Antibody Fv designs against a Bacillus family 2 glycosyl transferase

The target is a Bacillus family 2 glycosyl transferase, possibly a single domain of it: MDIKKTITSLENLSQESLAFGEKFILIVEHKQINFEFFLNLKSTSDALLVLGSGAIDPKKHSLPVFHRHSWADEIACSSIFYNDPTLYLGNINIGWGQGDEEHFYLETISNIVIKIADILKIKPEKTTFYGSSAGGYTSLFLSGLFKGSTALVNNPQTIVYNYYQSHVLKMFEVSYKKKGLEDFPQHLRYRMNIPELYKKINYIPNIIYYQI

The starting Fv, its heavy (HC) and light (LC) chains each numbered sequentially: VH: DVQLQESGPSLVKPSQTLSLTCSVTGDSITNHFWSWIRKFPGNRLEYMGYVFNKGILVYNPSLKSRISITRDTSKNQYYLDLNSVTTEDTATYYCANVFKGYWGQGTLVTVSA VL: DIVLTQSPATLSVTPGNSVSLSCRASQSDTNYLHWYQQKSHESPRLLIKAVSTLASGIPSRFSGSGSGTDFTLSINSVETEDFGMYFCQQQEFIRLTFGGGTKLEIK

A model of the two together, with the target as the first chain:
């Protein structure tokens, strides 16, 4: 793919890292982990759409995965598609942004998106996080951390450890080196549980919820 | 009951801008998705675009340089402007909330010299 | 891009008989496929949402089924008010796609 790539760190992320009017991949390094984004930024809009991915199909896709990035031309505002670097940690198809016990990747993704929105001068009230399934989960999480924003979700998981156990147990092994929820620290359960996150932060974002 | 009603001219000359209004009652246009859809002679349906939550706009790529969707939340109305029309833009134009299955009655717009 | 192909383009049927209308998606993307009916001089009317869920007020003679790329609308014992156009429509957040339609007409 002949798409422009820009490489920076979270500390060095600035307006010079961003381009308008063209699609590009932004790679933001933090704690030796590469956080990969597909960006289509538009200087004429004050709105932002941030899109997460569901489960990957390893027969169809190689990492990084930006589900629905082919939609970029249909979106009239700026758009950001993010990959889940958890998928690099092992042989898993769904990572829910977990990372590992010492580095919660979804929190880093949040910090990067918030910093980009600030550079773009886009207010949280003009930002929408979209996704389905696992991307719905991460959208609910990210919208909670970007106070004032909206989550638009389709059939999301809301409590990760209630999902199909074959996927859940693989994630616990890859991300946390644990057998499952029973040996997982209780104070970290908010990483996998949207109601617990919202209680912890004492805030519920605006949520537009579709379920079949 | 939610009702949608299209209004605007039935005849537009080539190269002009087609402008339509959708008036919505029974629900707020600040909620959900509000779209413009057209039906060509021969019964082909084409989504044109929609506006949703906080003013985020999505346009059909085939129309992207010609289409503009706007809204006035105080009047609970949203609008379609289609620039530089040709006779191939002759169609019945609907406003709709596709997610809930609400449609206006449709308005036929003919593009002719 | 998802393309929805409906077949047949026209289906002639005697009232009282049962029919099936086909919609094929170019890729297996979602279970979020809808069916609409449009009679002459009327707006589209939602019949089936999400592949198989009957919309409010729609008679039980209508049903939907399918998965993957192949979807079917079935009408058991067609009535005279059922004649008109039938469209499948796929909805995936920002992408809305309509099939080309099937005309159901009296034989």

All structures here, and all verdicts on whether binding rises, falls or holds steady, are computed rather than measured.

HC Phe33 in CDR-H1 rests on the target's Leu152 and Tyr210, and LC Tyr32 in CDR-L1 on its Ile212. What happens with HC F33N and LC Y32S together? The design is predicted to bind far more weakly and has no reliable pose. Swapping aromatic rings for small polar groups probably sacrifices hydrophobic contact, though neither replacement can be blamed alone.

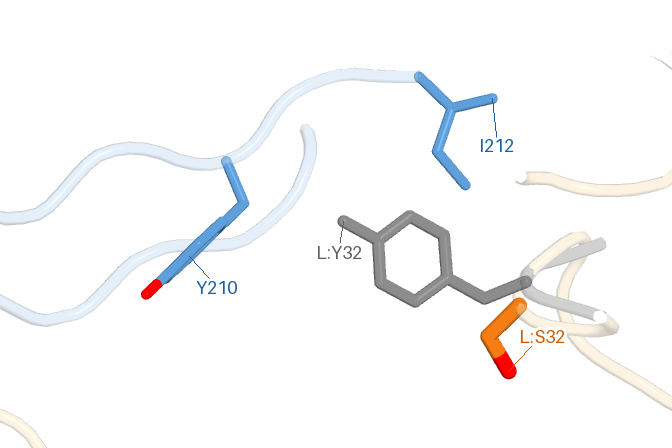
LC Y32S, laid onto the earlier pose near target Tyr210 and Ile212, with the old side chain gray, the new one orange and target residues blue. The close-ups each come from a single predicted structure, whose polar contacts are dashed; the discussion ignores those that don't recur across predictions.

LC Ala50 in CDR-L2 also touches target Ile212. How does LC A50M fare? The predicted effect is negative. No dependable pose emerges, so crowding by the longer methionine is only a guess.

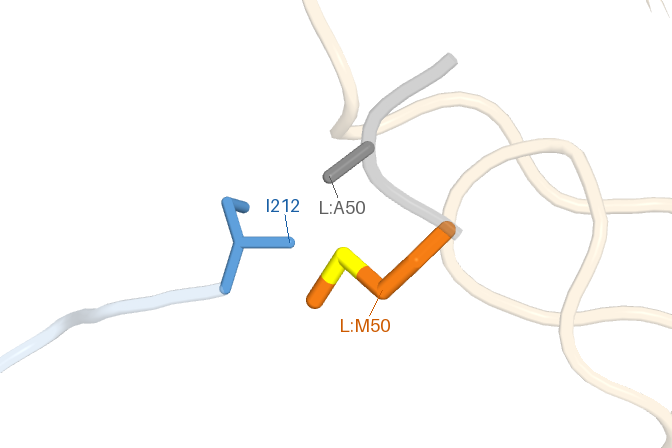
LC A50M beside target Ile212.

HC Ile56 in CDR-H2 contacts target Cys77 and Thr128, while LC Arg95 in CDR-L3 lies against target Trp71 and forms a salt bridge with Glu74. What follows from HC I56V with LC R95Y? The modelled interface deteriorates sharply, leaving the pose uncertain. Tyrosine cannot make that salt bridge and valine offers less surface, so either could contribute.

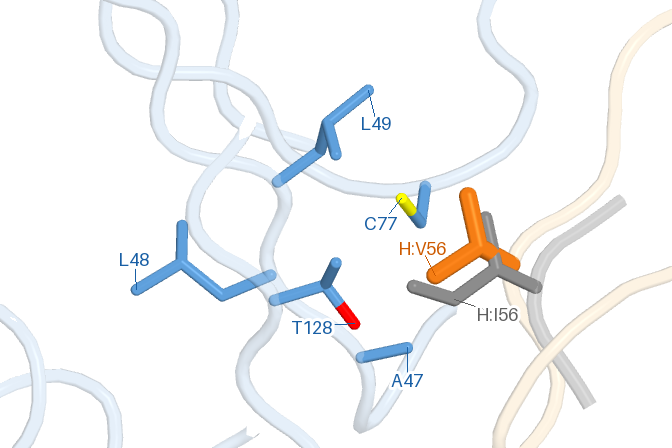
HC I56V with target Ala47, Leu48, Leu49, Cys77 and Thr128.

What about HC I56F alone, putting a ring where isoleucine meets target Cys77 and Thr128? This design is predicted to bind worse and cannot be placed with confidence. A rigid ring may fit these strand and loop residues less well than a branched chain.

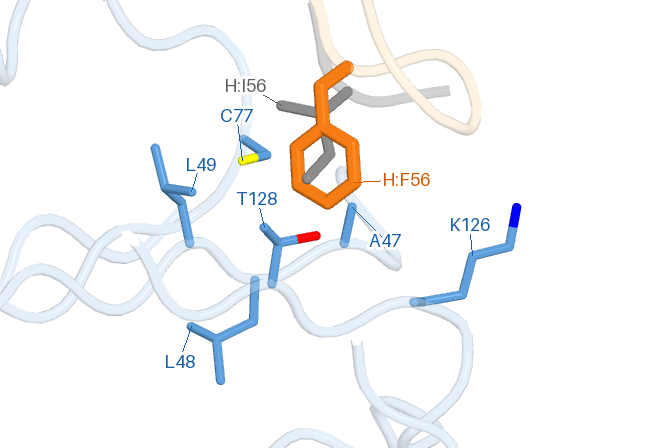
HC I56F with target Ala47, Leu48, Leu49, Cys77, Lys126 and Thr128.

HC Val58 in CDR-H2 leans on target Glu74. What does HC V58I do? The design is predicted to bind more tightly and becomes the incumbent. Isoleucine keeps the Glu74 contact and reaches target Ile75, so its extra carbon probably adds hydrophobic packing. Nearby, the HC Lys54 backbone gains a hydrogen bond to target Lys126.

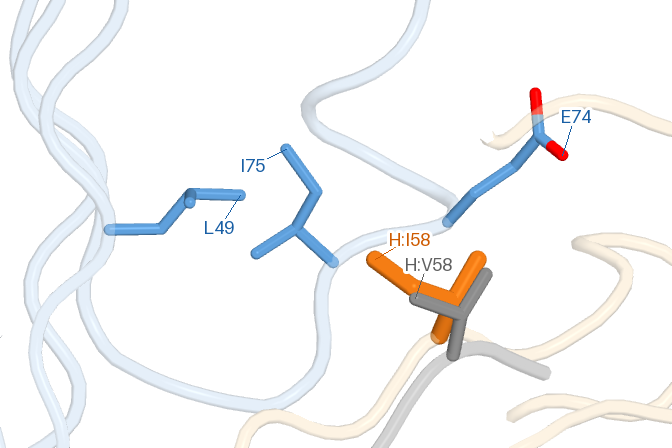
HC V58I with target Leu49, Glu74 and Ile75.

HC Phe99 in CDR-H3 sits against target Tyr210, and LC Glu92 in CDR-L3 against target Trp71. How does the incumbent respond to HC F99Q plus LC E92Y? The modelled interface improves, and both replacements are carried forward. HC Gln99 touches target Ile212, LC Tyr92 stays on Trp71, and the LC Phe93 backbone gains a hydrogen bond to Tyr210. An aromatic ring may suit tryptophan better than a carboxylate does, but the credit cannot be divided.

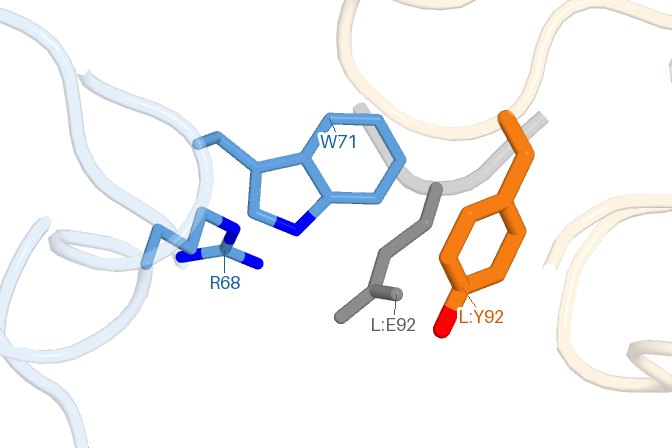
LC E92Y with target Arg68 and Trp71.

In the incumbent, LC Tyr32 covers target Gln211 and Ile212. What is the effect of LC Y32L? Predicted binding is much weaker. Leucine holds Ile212 but loses Gln211, suggesting that hydrophobicity cannot substitute for tyrosine's reach and polar tip.

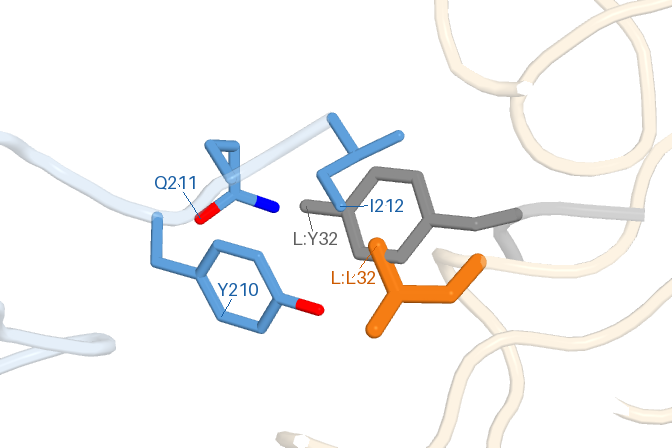
LC Y32L with target Tyr210, Gln211 and Ile212.

HC Gly55 in CDR-H2 only grazes target Ala47 and Cys77, while HC Ile58 contacts target Glu74 and Ile75. Where do HC G55V and HC I58V lead? The predicted effect is strongly negative. HC Val55 meets target Ala47 and Lys126, but HC Val58 loses Ile75, and HC Ile56 and Leu57 also give up packing. Valine may strain the loop where glycine was, although this pairing cannot establish that.

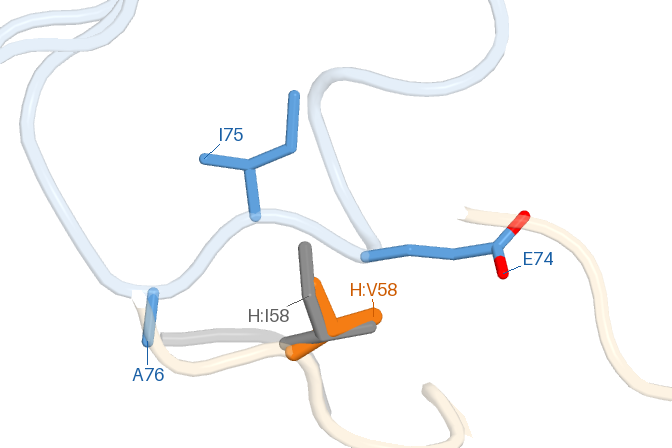
HC I58V with target Glu74, Ile75 and Ala76.

LC Phe93 in CDR-L3 nestles among target Leu51, Arg68, Trp71 and Tyr130, its backbone bonded to Tyr210. How does LC F93Y compare? It is predicted to bind far worse, and no trustworthy pose is found. The added hydroxyl may lack room or a partner in this largely hydrophobic pocket.

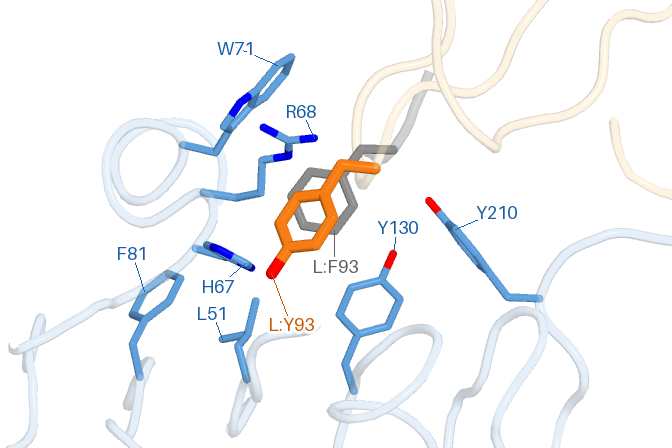
LC F93Y with target Leu51, His67, Arg68, Trp71, Phe81, Tyr130 and Tyr210.

What does HC I58V do by itself, at the residue touching target Glu74 and Ile75? The modelled interface deteriorates markedly. Valine again loses Ile75, and the LC Phe93 backbone bond to target Tyr210 disappears. This supports the value of isoleucine's reach, and means the previous setback need not be due to HC G55V.

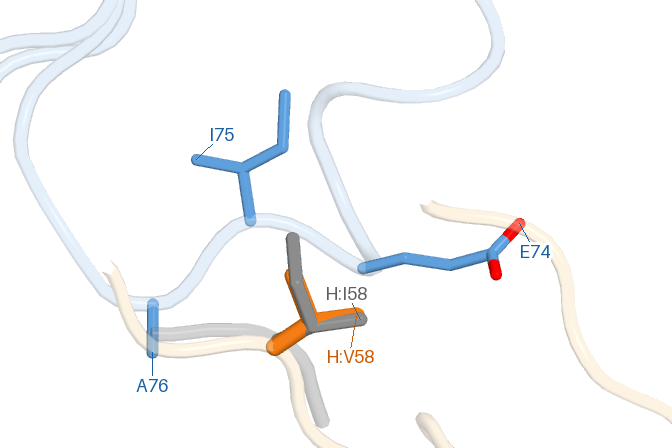
HC I58V with target Glu74, Ile75 and Ala76.

LC Gln91 in CDR-L3 hydrogen-bonds to target Tyr210 and touches Ile212. What comes of LC Q91E? The design is predicted to bind more weakly. Glutamate merely brushes Tyr210, and HC Tyr47 loses its hydrogen bond to target Glu74. Trading an amide for a charged group that cannot donate a hydrogen bond may be the cost.

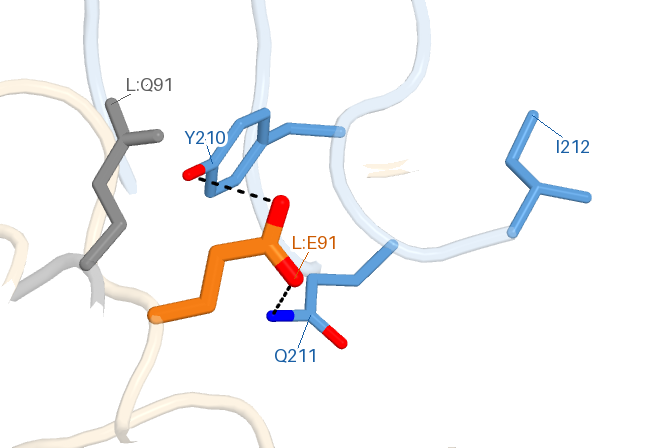
LC Q91E with target Tyr210, Gln211 and Ile212.

And LC F93G, which removes the ring lying among target Leu51, Arg68, Trp71 and Tyr130? The predicted effect is negative, though milder than with tyrosine. Glycine hardly reaches Trp71, Tyr130 or Tyr210. An empty pocket seems to cost less than an ill-fitting occupant, with phenylalanine preferred to both.

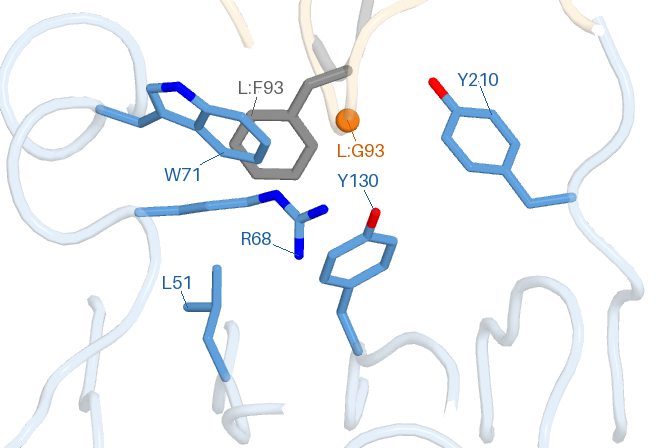
LC F93G with target Leu51, Arg68, Trp71, Tyr130 and Tyr210.

HC Tyr59 in CDR-H2 makes a backbone-to-backbone hydrogen bond with target Glu74 and rests on Ala76. What does HC Y59R bring? This design is predicted to bind worse. Arginine keeps both interactions, so its own contacts do not explain the result. Elsewhere, HC Ile56 leaves target Leu49 and LC Phe93 loses its bond to Tyr210.

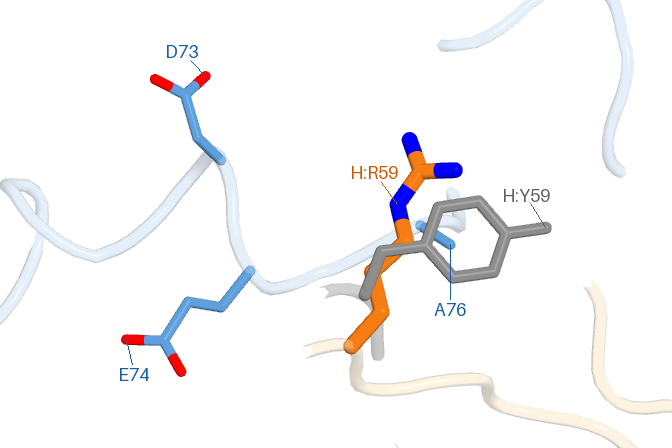
HC Y59R with target Asp73, Glu74 and Ala76.

LC Ile94 in CDR-L3 contacts target Trp71, Glu74 and Ile75. How does LC I94P turn out? The design is predicted to bind better and takes over as the incumbent. Proline retains only Trp71, and LC Gln91 and Phe93 lose some contacts. However, HC Phe33 regains target Leu152, and HC Asn53 and the HC Lys54 backbone hydrogen-bond to target Thr150 and Lys126, respectively. Proline may stiffen the loop in a shape that seats the heavy chain better.

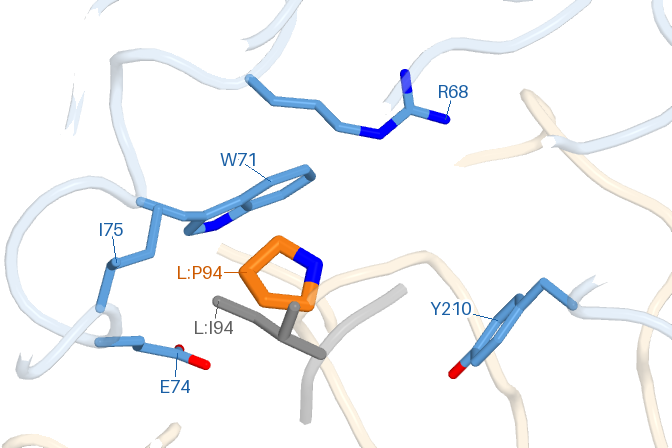
LC I94P with target Arg68, Trp71, Glu74, Ile75 and Tyr210.

LC Pro94 and LC Arg95 both lie against target Trp71, and the arginine pairs with target Glu74. What do LC P94R and LC R95N do together? The modelled interface deteriorates severely, with no credible pose. An arginine one position earlier apparently cannot make up for losing the proline and the original salt bridge, whose separate costs are unknown.

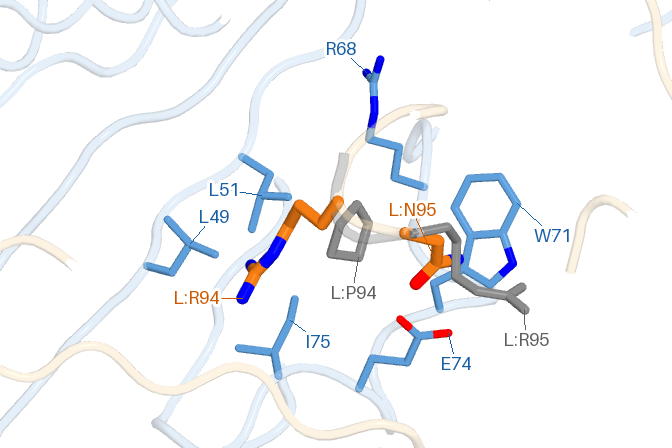
LC P94R and LC R95N, laid onto the earlier pose, with target Leu49, Leu51, Arg68, Trp71, Glu74 and Ile75.

HC Phe52 in CDR-H2 presses on target Leu152. What is the result of HC F52I? Predicted binding is essentially unchanged, and the incumbent stays. Isoleucine keeps the Leu152 contact, although HC Asn53 and Gln99 each lose a hydrogen bond. A sizeable hydrophobic side chain seems sufficient here, aromatic or not.

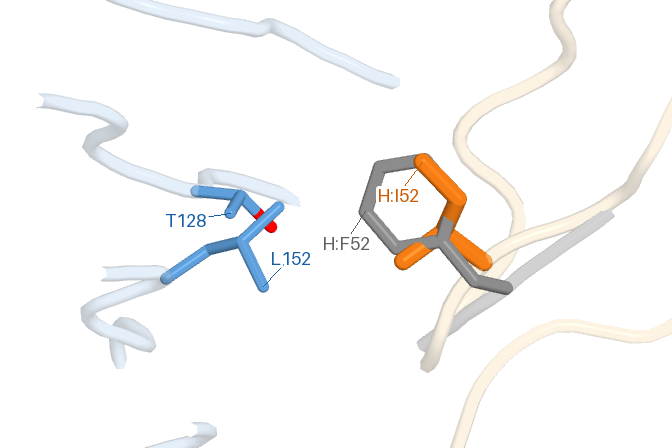
HC F52I with target Thr128 and Leu152.

LC Tyr32 now hydrogen-bonds to target Asn155 and touches Gln211. What happens with LC Y32R? The design is predicted to bind much more weakly. Arginine loses both contacts and sits near target Arg68, where the positive charges probably repel. As with leucine, losing tyrosine's fit may itself be costly.

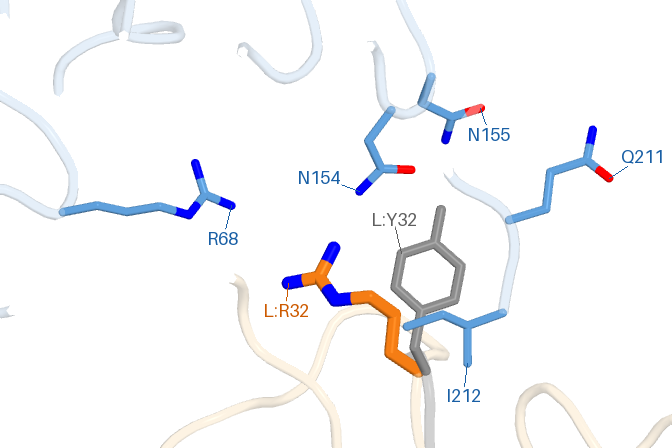
LC Y32R with target Arg68, Asn154, Asn155, Gln211 and Ile212.

The best design overall carries HC V58I, HC F99Q, LC E92Y and LC I94P. It is predicted to bind far better than the start, with moderate confidence in its modelled interface: VH: DVQLQESGPSLVKPSQTLSLTCSVTGDSITNHFWSWIRKFPGNRLEYMGYVFNKGILIYNPSLKSRISITRDTSKNQYYLDLNSVTTEDTATYYCANVQKGYWGQGTLVTVSA VL: DIVLTQSPATLSVTPGNSVSLSCRASQSDTNYLHWYQQKSHESPRLLIKAVSTLASGIPSRFSGSGSGTDFTLSINSVETEDFGMYFCQQQYFPRLTFGGGTKLEIK

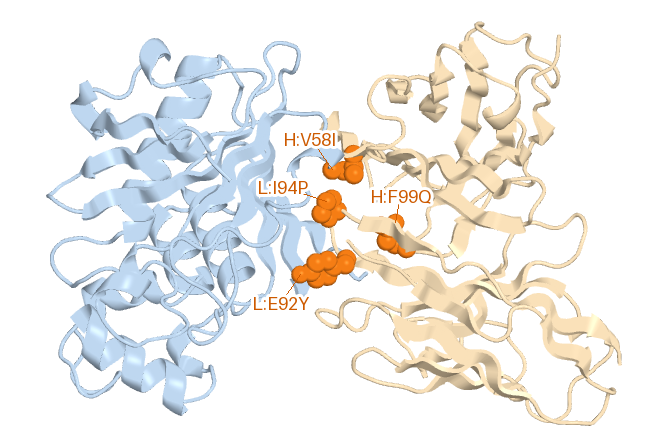
The final complex, with the target pale blue, the binder pale orange and side chains that differ from the start shown as orange spheres.

The predictions favor a binder that grips the target from Trp71 to Cys77. Target Glu74 takes a salt bridge from LC Arg95 and hydrogen bonds from HC Tyr47 and the HC Tyr59 backbone, while target Ile75 calls for isoleucine rather than valine at HC 58. Against target Trp71, proline is favored at LC 94, as is tyrosine at LC 92, though the latter was tested only alongside glutamine at HC 99.

On the neighboring surface, the models favor phenylalanine at LC 93, among target Leu49, Tyr130, Leu152 and Tyr210. HC 52 accepts phenylalanine or isoleucine against Leu152, and LC 32 does best with tyrosine reaching target Asn155 and Gln211.

The predictions argue against adding a hydroxyl or removing the ring at LC 93, leucine or arginine at LC 32, glutamate at LC 91, arginine at HC 59, and extra bulk at LC 50 or HC 56. Both designs that gave up LC Arg95 also fared far worse in the models, although each carried a second replacement.